Engineer: The target is a nuclear transport factor 2 family protein from Alphaproteobacteria: MRAEEYEARLRDAMLRGAVTELDELLSDDLIFTNQDGMRLSKSDDLAAHASGMLKIHTLDNCGAPEFRHLADATVVRIETEVTGSFDGQPFSGFFAYTRIWHREDERWKIIAGHCSPVTSGR

The starting nanobody, numbered sequentially along its chain, is: QVQLAESGGGLVQPGGSLRLSCSASGGFFLFAAMGWYRQAPGKQRELVASISPGEFIETNYADSVKGRFTISRDNVEKRVYLEMNNLKPEDTAVYYCNARPYMLDYWGQGTQVTVSS

Co-folded model of the target and the binder:
Amino acid sequence: MRAEEYEARLRDAMLRGAVTELDELLSDDLIFTNQDGMRLSKSDDLAAHASGMLKIHTLDNCGAPEFRHLADATVVRIETEVTGSFDGQPFSGFFAYTRIWHREDERWKIIAGHCSPVTSGR
Amino acid sequence: QVQLAESGGGLVQPGGSLRLSCSASGGFFLFAAMGWYRQAPGKQRELVASISPGEFIETNYADSVKGRFTISRDNVEKRVYLEMNNLKPEDTAVYYCNARPYMLDYWGQGTQVTVSS
Repeated sequence: MRAEEYEARLRDAMLRGAVTELDELLSDDLIFTNQDGMRLSKSDDLAAHASGMLKIHTLDNCGAPEFRHLADATVVRIETEVTGSFDGQPFSGFFAYTRIWHREDERWKIIAGHCSPVTSGR
Repeated sequence: QVQLAESGGGLVQPGGSLRLSCSASGGFFLFAAMGWYRQAPGKQRELVASISPGEFIETNYADSVKGRFTISRDNVEKRVYLEMNNLKPEDTAVYYCNARPYMLDYWGQGTQVTVSS
């Protein structure tokens, strides 16, 4: 699996709000815990992008991502500085993500993710 | 413009009940975690109850209100409620509605709840 390429596709899809590409990258069985410790479904995440209310302006990686490669999965840990707006109101923050890419047939999809806020300058 | 408006506060005797309501303006409601916080005079604002957005409903309560208070949300009317039963003098505070759509954080102006004989 070329994890850097899939991570780059995810980043580009988020910056463009590309719901069709995001739908392809997310497993229907997604388990995601957001920055507030709350569980969101794939449908919940896609709806925010599809509404047009969520706009991601920048996604800047803080340092190199970490990978752990398994037979049918790759674990990714990355820290990211995010800026965007929701319903026209700007937001920004620093977050640590853990994502699990899982092979589903001949495709790789995110099956699990966790987001935690972090203090910048780590 | 995001506005949160609380109602339902007032004066009630110990053991009584109140229902707080918070109406939200704007399209953010379906994507927002909603919560109730309270602040008594001389104390810091504390979480009372929260309820998640989306398909998976998750609620959280402060230990001091578990079993007495119930948070709920109405996604059609864009309202969040706090049912408060068996009220005690220590529940006296200003109660604030909170909305967290994504990484944003919005607050209402608060409604006073006074539990006194």

All structures and effects on binding here are computed estimates, untested by experiment.

Is binding predicted to be preserved in the F31K/I51L/S52T variant?

Analyst: No, it's greatly reduced, and no reliable pose emerges. In the starting design, F31 in the binder's CDR1 lies against the target's helical A47, A48 and S51, plus M53 and F86. In CDR2, S52 contacts target M38 and I51 grazes it. Lysine probably suits F31's largely nonpolar patch poorly, but the edits aren't separated.

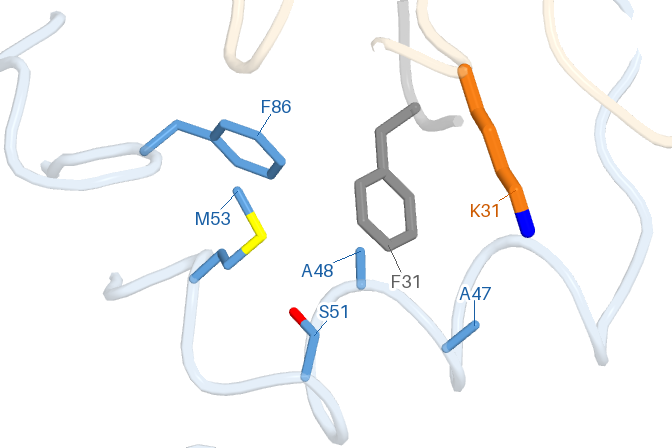
F31K laid onto the earlier pose near target A47, A48, S51, M53 and F86, with the old side chain gray, the new one orange and target residues blue. These views use one predicted model apiece and draw its polar contacts as dashes; the text follows the consensus of the predictions, so the two can differ.

Engineer: Does G27L leave modeled binding intact?

Analyst: No, it impairs it. G27 in CDR1 only brushes target M53 and D87. Leucine makes fuller contact with M53, but binder E58 loses its hydrogen bond to the target's R39 backbone. The added bulk may shift how the binder sits.

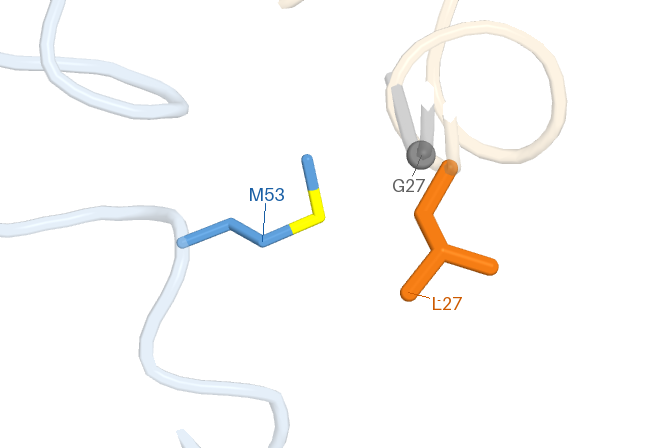
G27L beside target M53.

Engineer: Should I expect F31L/L104I/Y106A to leave binding intact, or change it?

Analyst: Expect a change for the worse. Binder L31 keeps target A47, A48 and F86 but loses S51 and M53. In CDR3, I104 keeps target Q89 but loses F86 and F91, while A106 gives up a faint touch on Q89. The edited positions stay nonpolar yet cover less surface, which may outweigh new contacts from binder Q1 and F28.

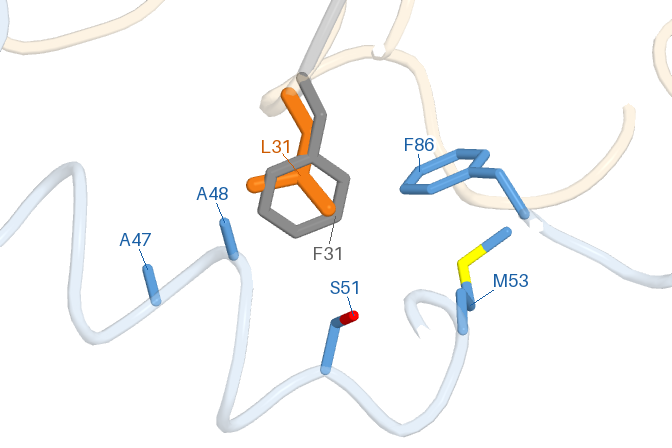
F31L with target A47, A48, S51, M53 and F86.

Engineer: Does F56G show enhanced predicted affinity over the best design so far, still the starting one?

Analyst: No, diminished. F56 in CDR2 rests along target R39, L40 and S41, and glycine has no side chain to replace that contact. Binder P53 settles against target L40, apparently without making up the loss.

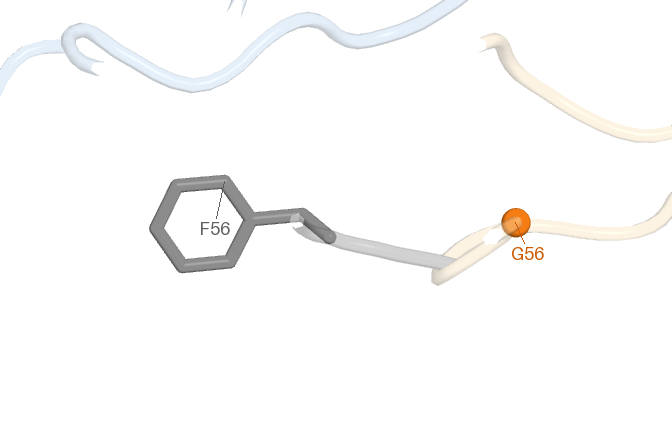
F56G with the old binder laid onto the new pose, and no target residue close enough to draw.

Engineer: Is modeled binding preserved with F56N?

Analyst: No, it's sharply reduced, with no dependable pose. A short polar amide may be a poor substitute for the ring along target R39, L40 and S41. The contacts don't explain why it fares worse than glycine.

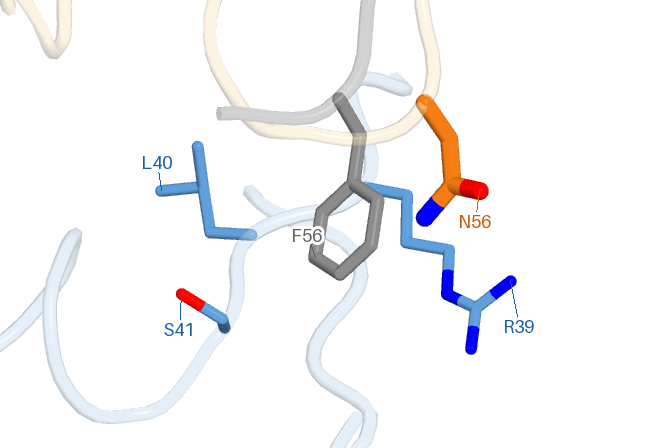
F56N near target R39, L40 and S41.

Engineer: Does F56G/E58T/L104T leave binding intact in the prediction?

Analyst: No, it impairs it. Binder G56 again loses contact, and T58 merely skims target R39, whose backbone E58 hydrogen-bonded. The smaller, more polar T104 lets go of target F86, Q89 and F91. F56G is unfavorable alone, so the other edits' share is unclear.

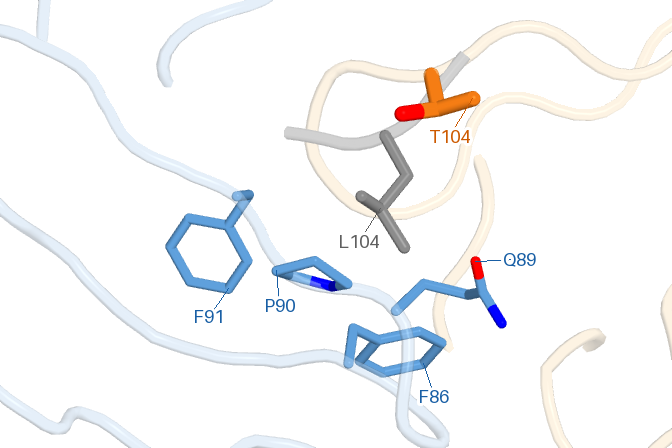
L104T with target F86, Q89, P90 and F91.

Engineer: Should I expect A33M/G54K/Y106Q to change binding?

Analyst: Yes, much for the worse, as the model finds no convincing pose. A33 in CDR1 sits against target M38, while binder G54 and Y106 lightly touch target D44 and Q89, respectively. Long side chains replacing alanine and glycine could crowd the interface, though no edit is isolated.

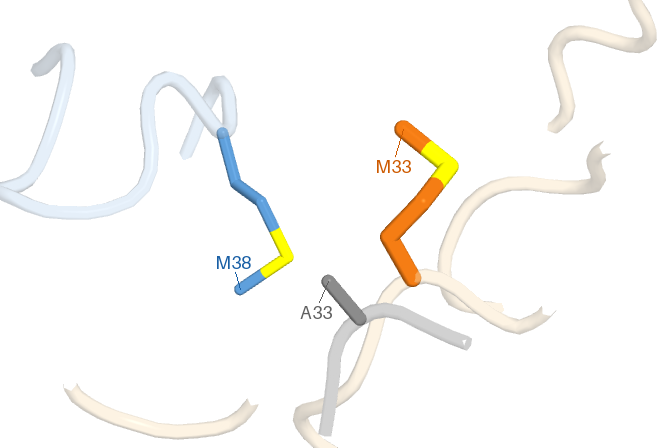
A33M beside target M38.

Engineer: Does G54N alone enhance predicted affinity?

Analyst: No, it diminishes it. Binder N54 gains close contact and a hydrogen bond with target D44, but binder E55 loses its backbone bond to that residue. Binder F31 also loses target M53, and Y102 loses target F86. Despite further new hydrogen bonds near target F86 and D87, this looks like a poor trade for established packing.

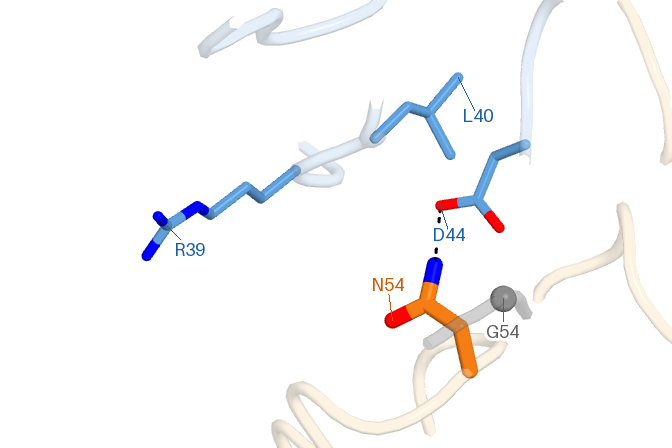
G54N with target R39, L40 and D44.

Engineer: Is binding predicted to survive F31V/S52R/Y106L?

Analyst: No, it's greatly reduced, and the pose becomes uncertain. Valine has less reach than binder F31 across the target's helix, and arginine puts bulk and charge where S52 meets target M38. Either could matter. Binder Y106 has only marginal contact to lose.

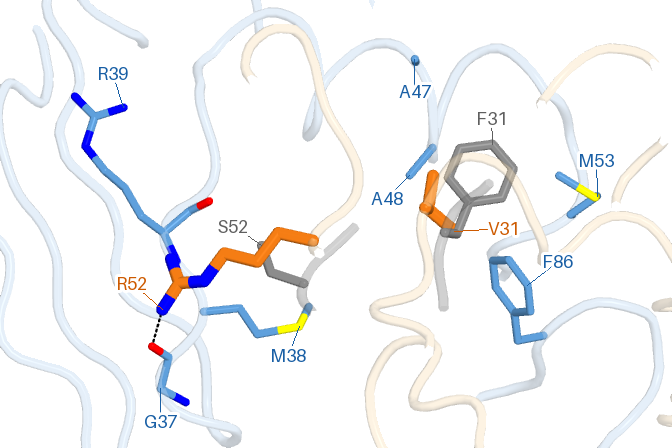
F31V and S52R near target G37, M38, R39, A47, A48, M53 and F86.

Engineer: Does F31M/S52K/Y102I leave modeled binding intact?

Analyst: No, it impairs it severely, leaving no trustworthy pose. Y102 in CDR3 lies against target L54 and F86, with a backbone hydrogen bond to Q35. This design removes both that ring and binder F31's, and brings a charge toward target M38. The damage can't be divided among them.

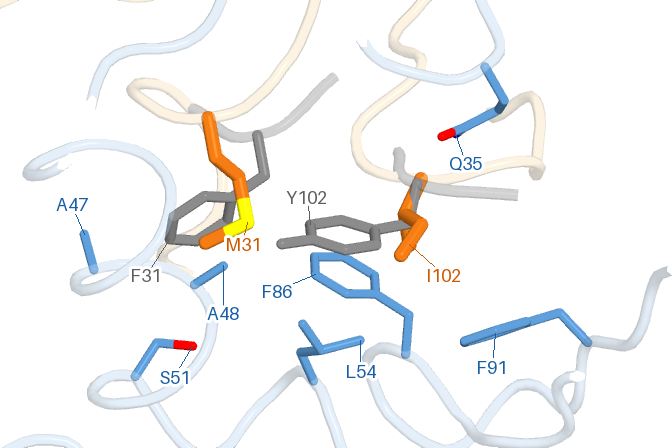
Y102I and F31M near target Q35, A47, A48, S51, L54, F86 and F91.

Engineer: Should I expect P53F to leave binding intact, or change it?

Analyst: Expect a change for the better. P53 in CDR2 hardly reaches M38 and L40 on the target's strand, whereas phenylalanine nestles against both, plausibly burying their nonpolar side chains. Binder E55 also stops sitting close to the like-charged target D44, though E58 loses its bond to the target's R39 backbone. P53F is carried forward.

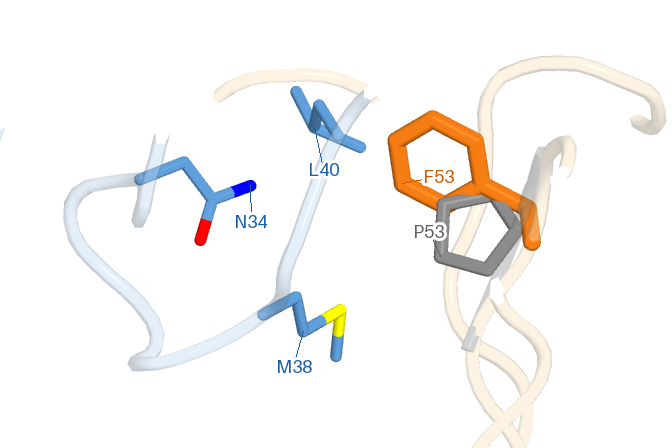
P53F with target N34, M38 and L40.

Engineer: Does adding E58T/Y102S/M103L enhance predicted affinity over that design?

Analyst: No, it diminishes it. Binder Y102 now contacts target L54, F86 and F91. Serine keeps only F86 of these, though its backbone bonds to Q35. Binder L103 retains methionine's contacts with target F91 and F95 and adds Q35, while T58 drops an already faint contact. The missing ring is a plausible cause, but isn't isolated.

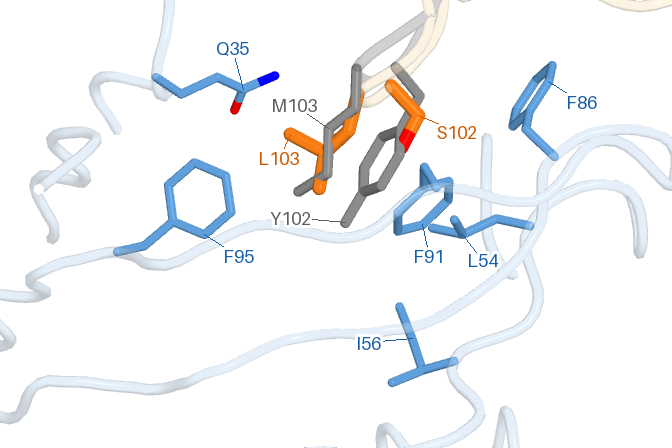
Y102S and M103L with target Q35, L54, I56, F86, F91 and F95.

Engineer: Is modeled binding preserved when F56Q/P101G/Y102W is added to the P53F design?

Analyst: Preserved and improved, so all three are carried forward. Binder W102 keeps target L54 and F86 and trades F91 for M38, L40 and A48. Both its backbone and M103's hydrogen-bond to target D36. That seems to outweigh the losses: binder Q56 only grazes target R39, G101 leaves target F86, and R100 loses its salt bridge to D36. Glycine may let the loop seat the larger ring, but the credit belongs to the combination.

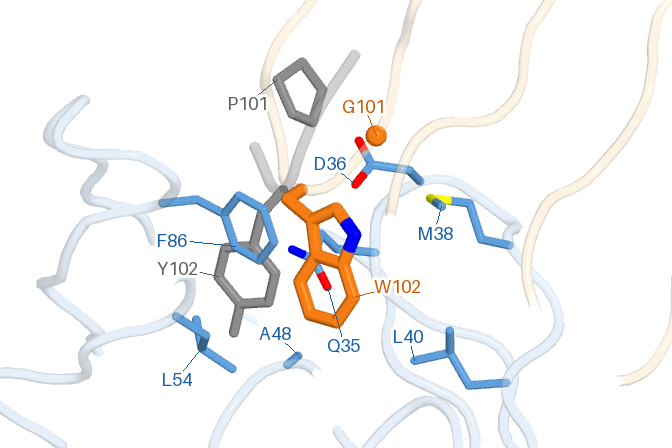
Y102W and P101G with target Q35, D36, M38, L40, A48, L54 and F86.

Engineer: Does E58D/G101K/W102R leave that design's predicted binding intact?

Analyst: No, it impairs it badly, and no credible pose remains. Arginine puts a charge where binder W102 occupies a nonpolar pocket, with lysine adding another next door. Binder E58 forms a salt bridge with target R39 in the best design so far, which the shorter aspartate might struggle to reach. Any of these could contribute.

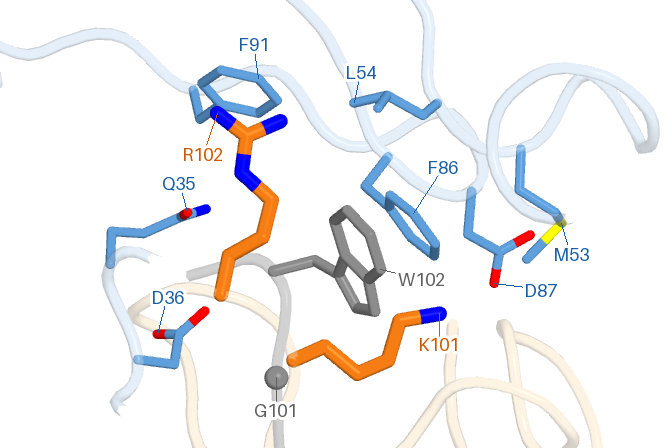
W102R and G101K laid onto the earlier pose near target Q35, D36, M53, L54, F86, D87 and F91.

Engineer: Should I expect W102I alone to change binding?

Analyst: Yes, the prediction is far worse. Isoleucine contacts target L54, F86 and F91, but loses M38, L40, A48 and the backbone bond to D36. Being hydrophobic apparently isn't enough, and the site seems to reward tryptophan's breadth.

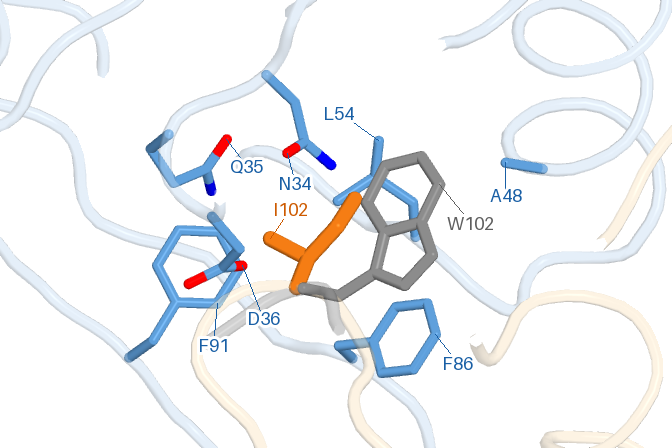
W102I with target N34, Q35, D36, A48, L54, F86 and F91.

Engineer: Does G101L/W102F/L104I show enhanced predicted affinity over the best design so far?

Analyst: No, diminished. Binder F102 keeps the bond to target D36 and contacts Q35, L54, F86 and F91, but misses M38, L40 and A48. Binder L101 gains target F86, while I104 leaves F86 and Q89 and just brushes P90. The smaller ring's shorter reach fits the result, though its effect isn't separated.

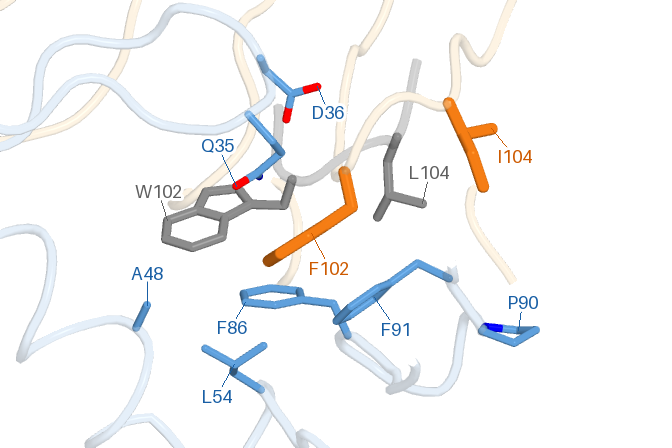
W102F and L104I with target Q35, D36, A48, L54, F86, P90 and F91.

Engineer: Is binding predicted to be preserved with F28L?

Analyst: No, it's greatly reduced. F28 in CDR1 lies against target F86, and so does leucine, but binder L104 loses its own contact with F86. The ring may help organize both loops around that residue, although the contacts don't explain so large a drop.

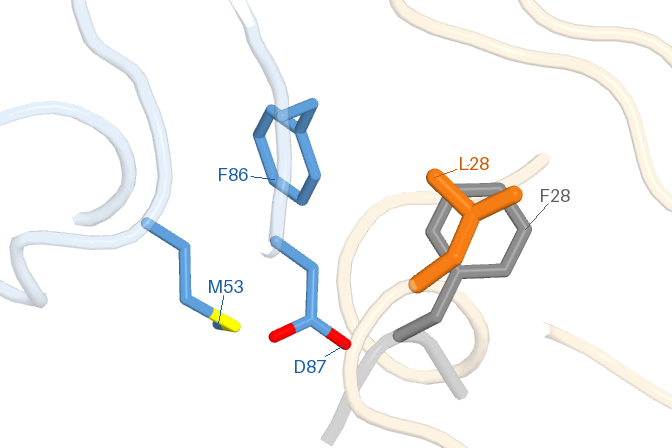
F28L with target M53, F86 and D87.

Engineer: Does E58R leave modeled binding intact?

Analyst: No, it impairs it. Binder E58's salt bridge to target R39 disappears, and arginine finds no lasting contact. Facing one positive charge with another is the likely problem.

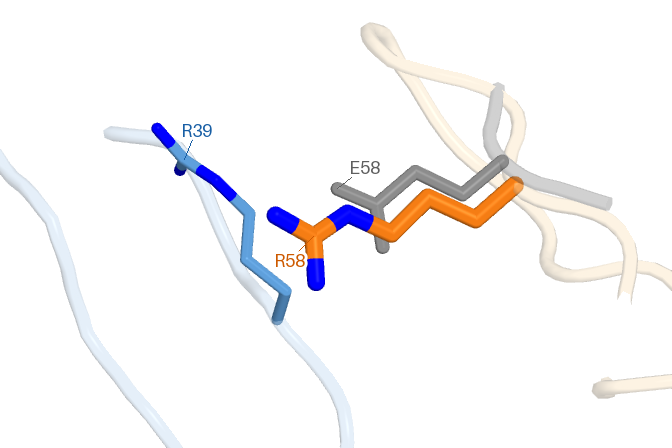
E58R near target R39.

Engineer: Which design is best overall?

Analyst: P53F/F56Q/P101G/Y102W, which has a confidently modeled interface and is predicted to bind far better than the start: QVQLAESGGGLVQPGGSLRLSCSASGGFFLFAAMGWYRQAPGKQRELVASISFGEQIETNYADSVKGRFTISRDNVEKRVYLEMNNLKPEDTAVYYCNARGWMLDYWGQGTQVTVSS

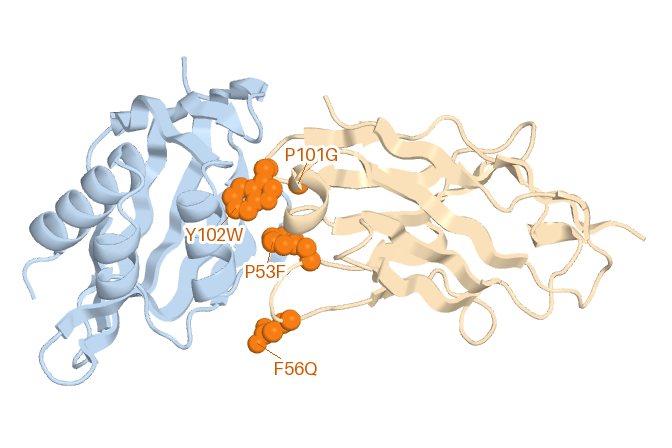
The final complex, with the target pale blue, the binder pale orange and side chains that differ from the start as orange spheres.

Engineer: What does this target want from a binder?

Analyst: The predictions favor broad aromatic coverage of its nonpolar surface. Binder W102 spans target M38, L40, A48, L54 and F86, and F53 adds cover over M38 and L40. Binder F28 and F31 meet target F86, with F31 also covering the helix. Nonpolar M103 and L104 extend the interface to target F91, F95 and Q89, though their support comes only from contacts and combined edits.

The favored polar contacts are backbone bonds from binder 102 and 103 to target D36, hydrogen bonds from E55 to target S41, S43 and D44, and an acidic residue at 58 facing target R39. Binder F56 matters in the starting design, but glutamine is tolerated there alongside F53, G101 and W102.

The predictions argue against aliphatic replacements for the rings at binder 28 and 102, a positive charge at 58, and the larger residues tried at G27 and G54. Every design that replaces F31 or enlarges A33 or S52 also fares worse, though always with other edits present.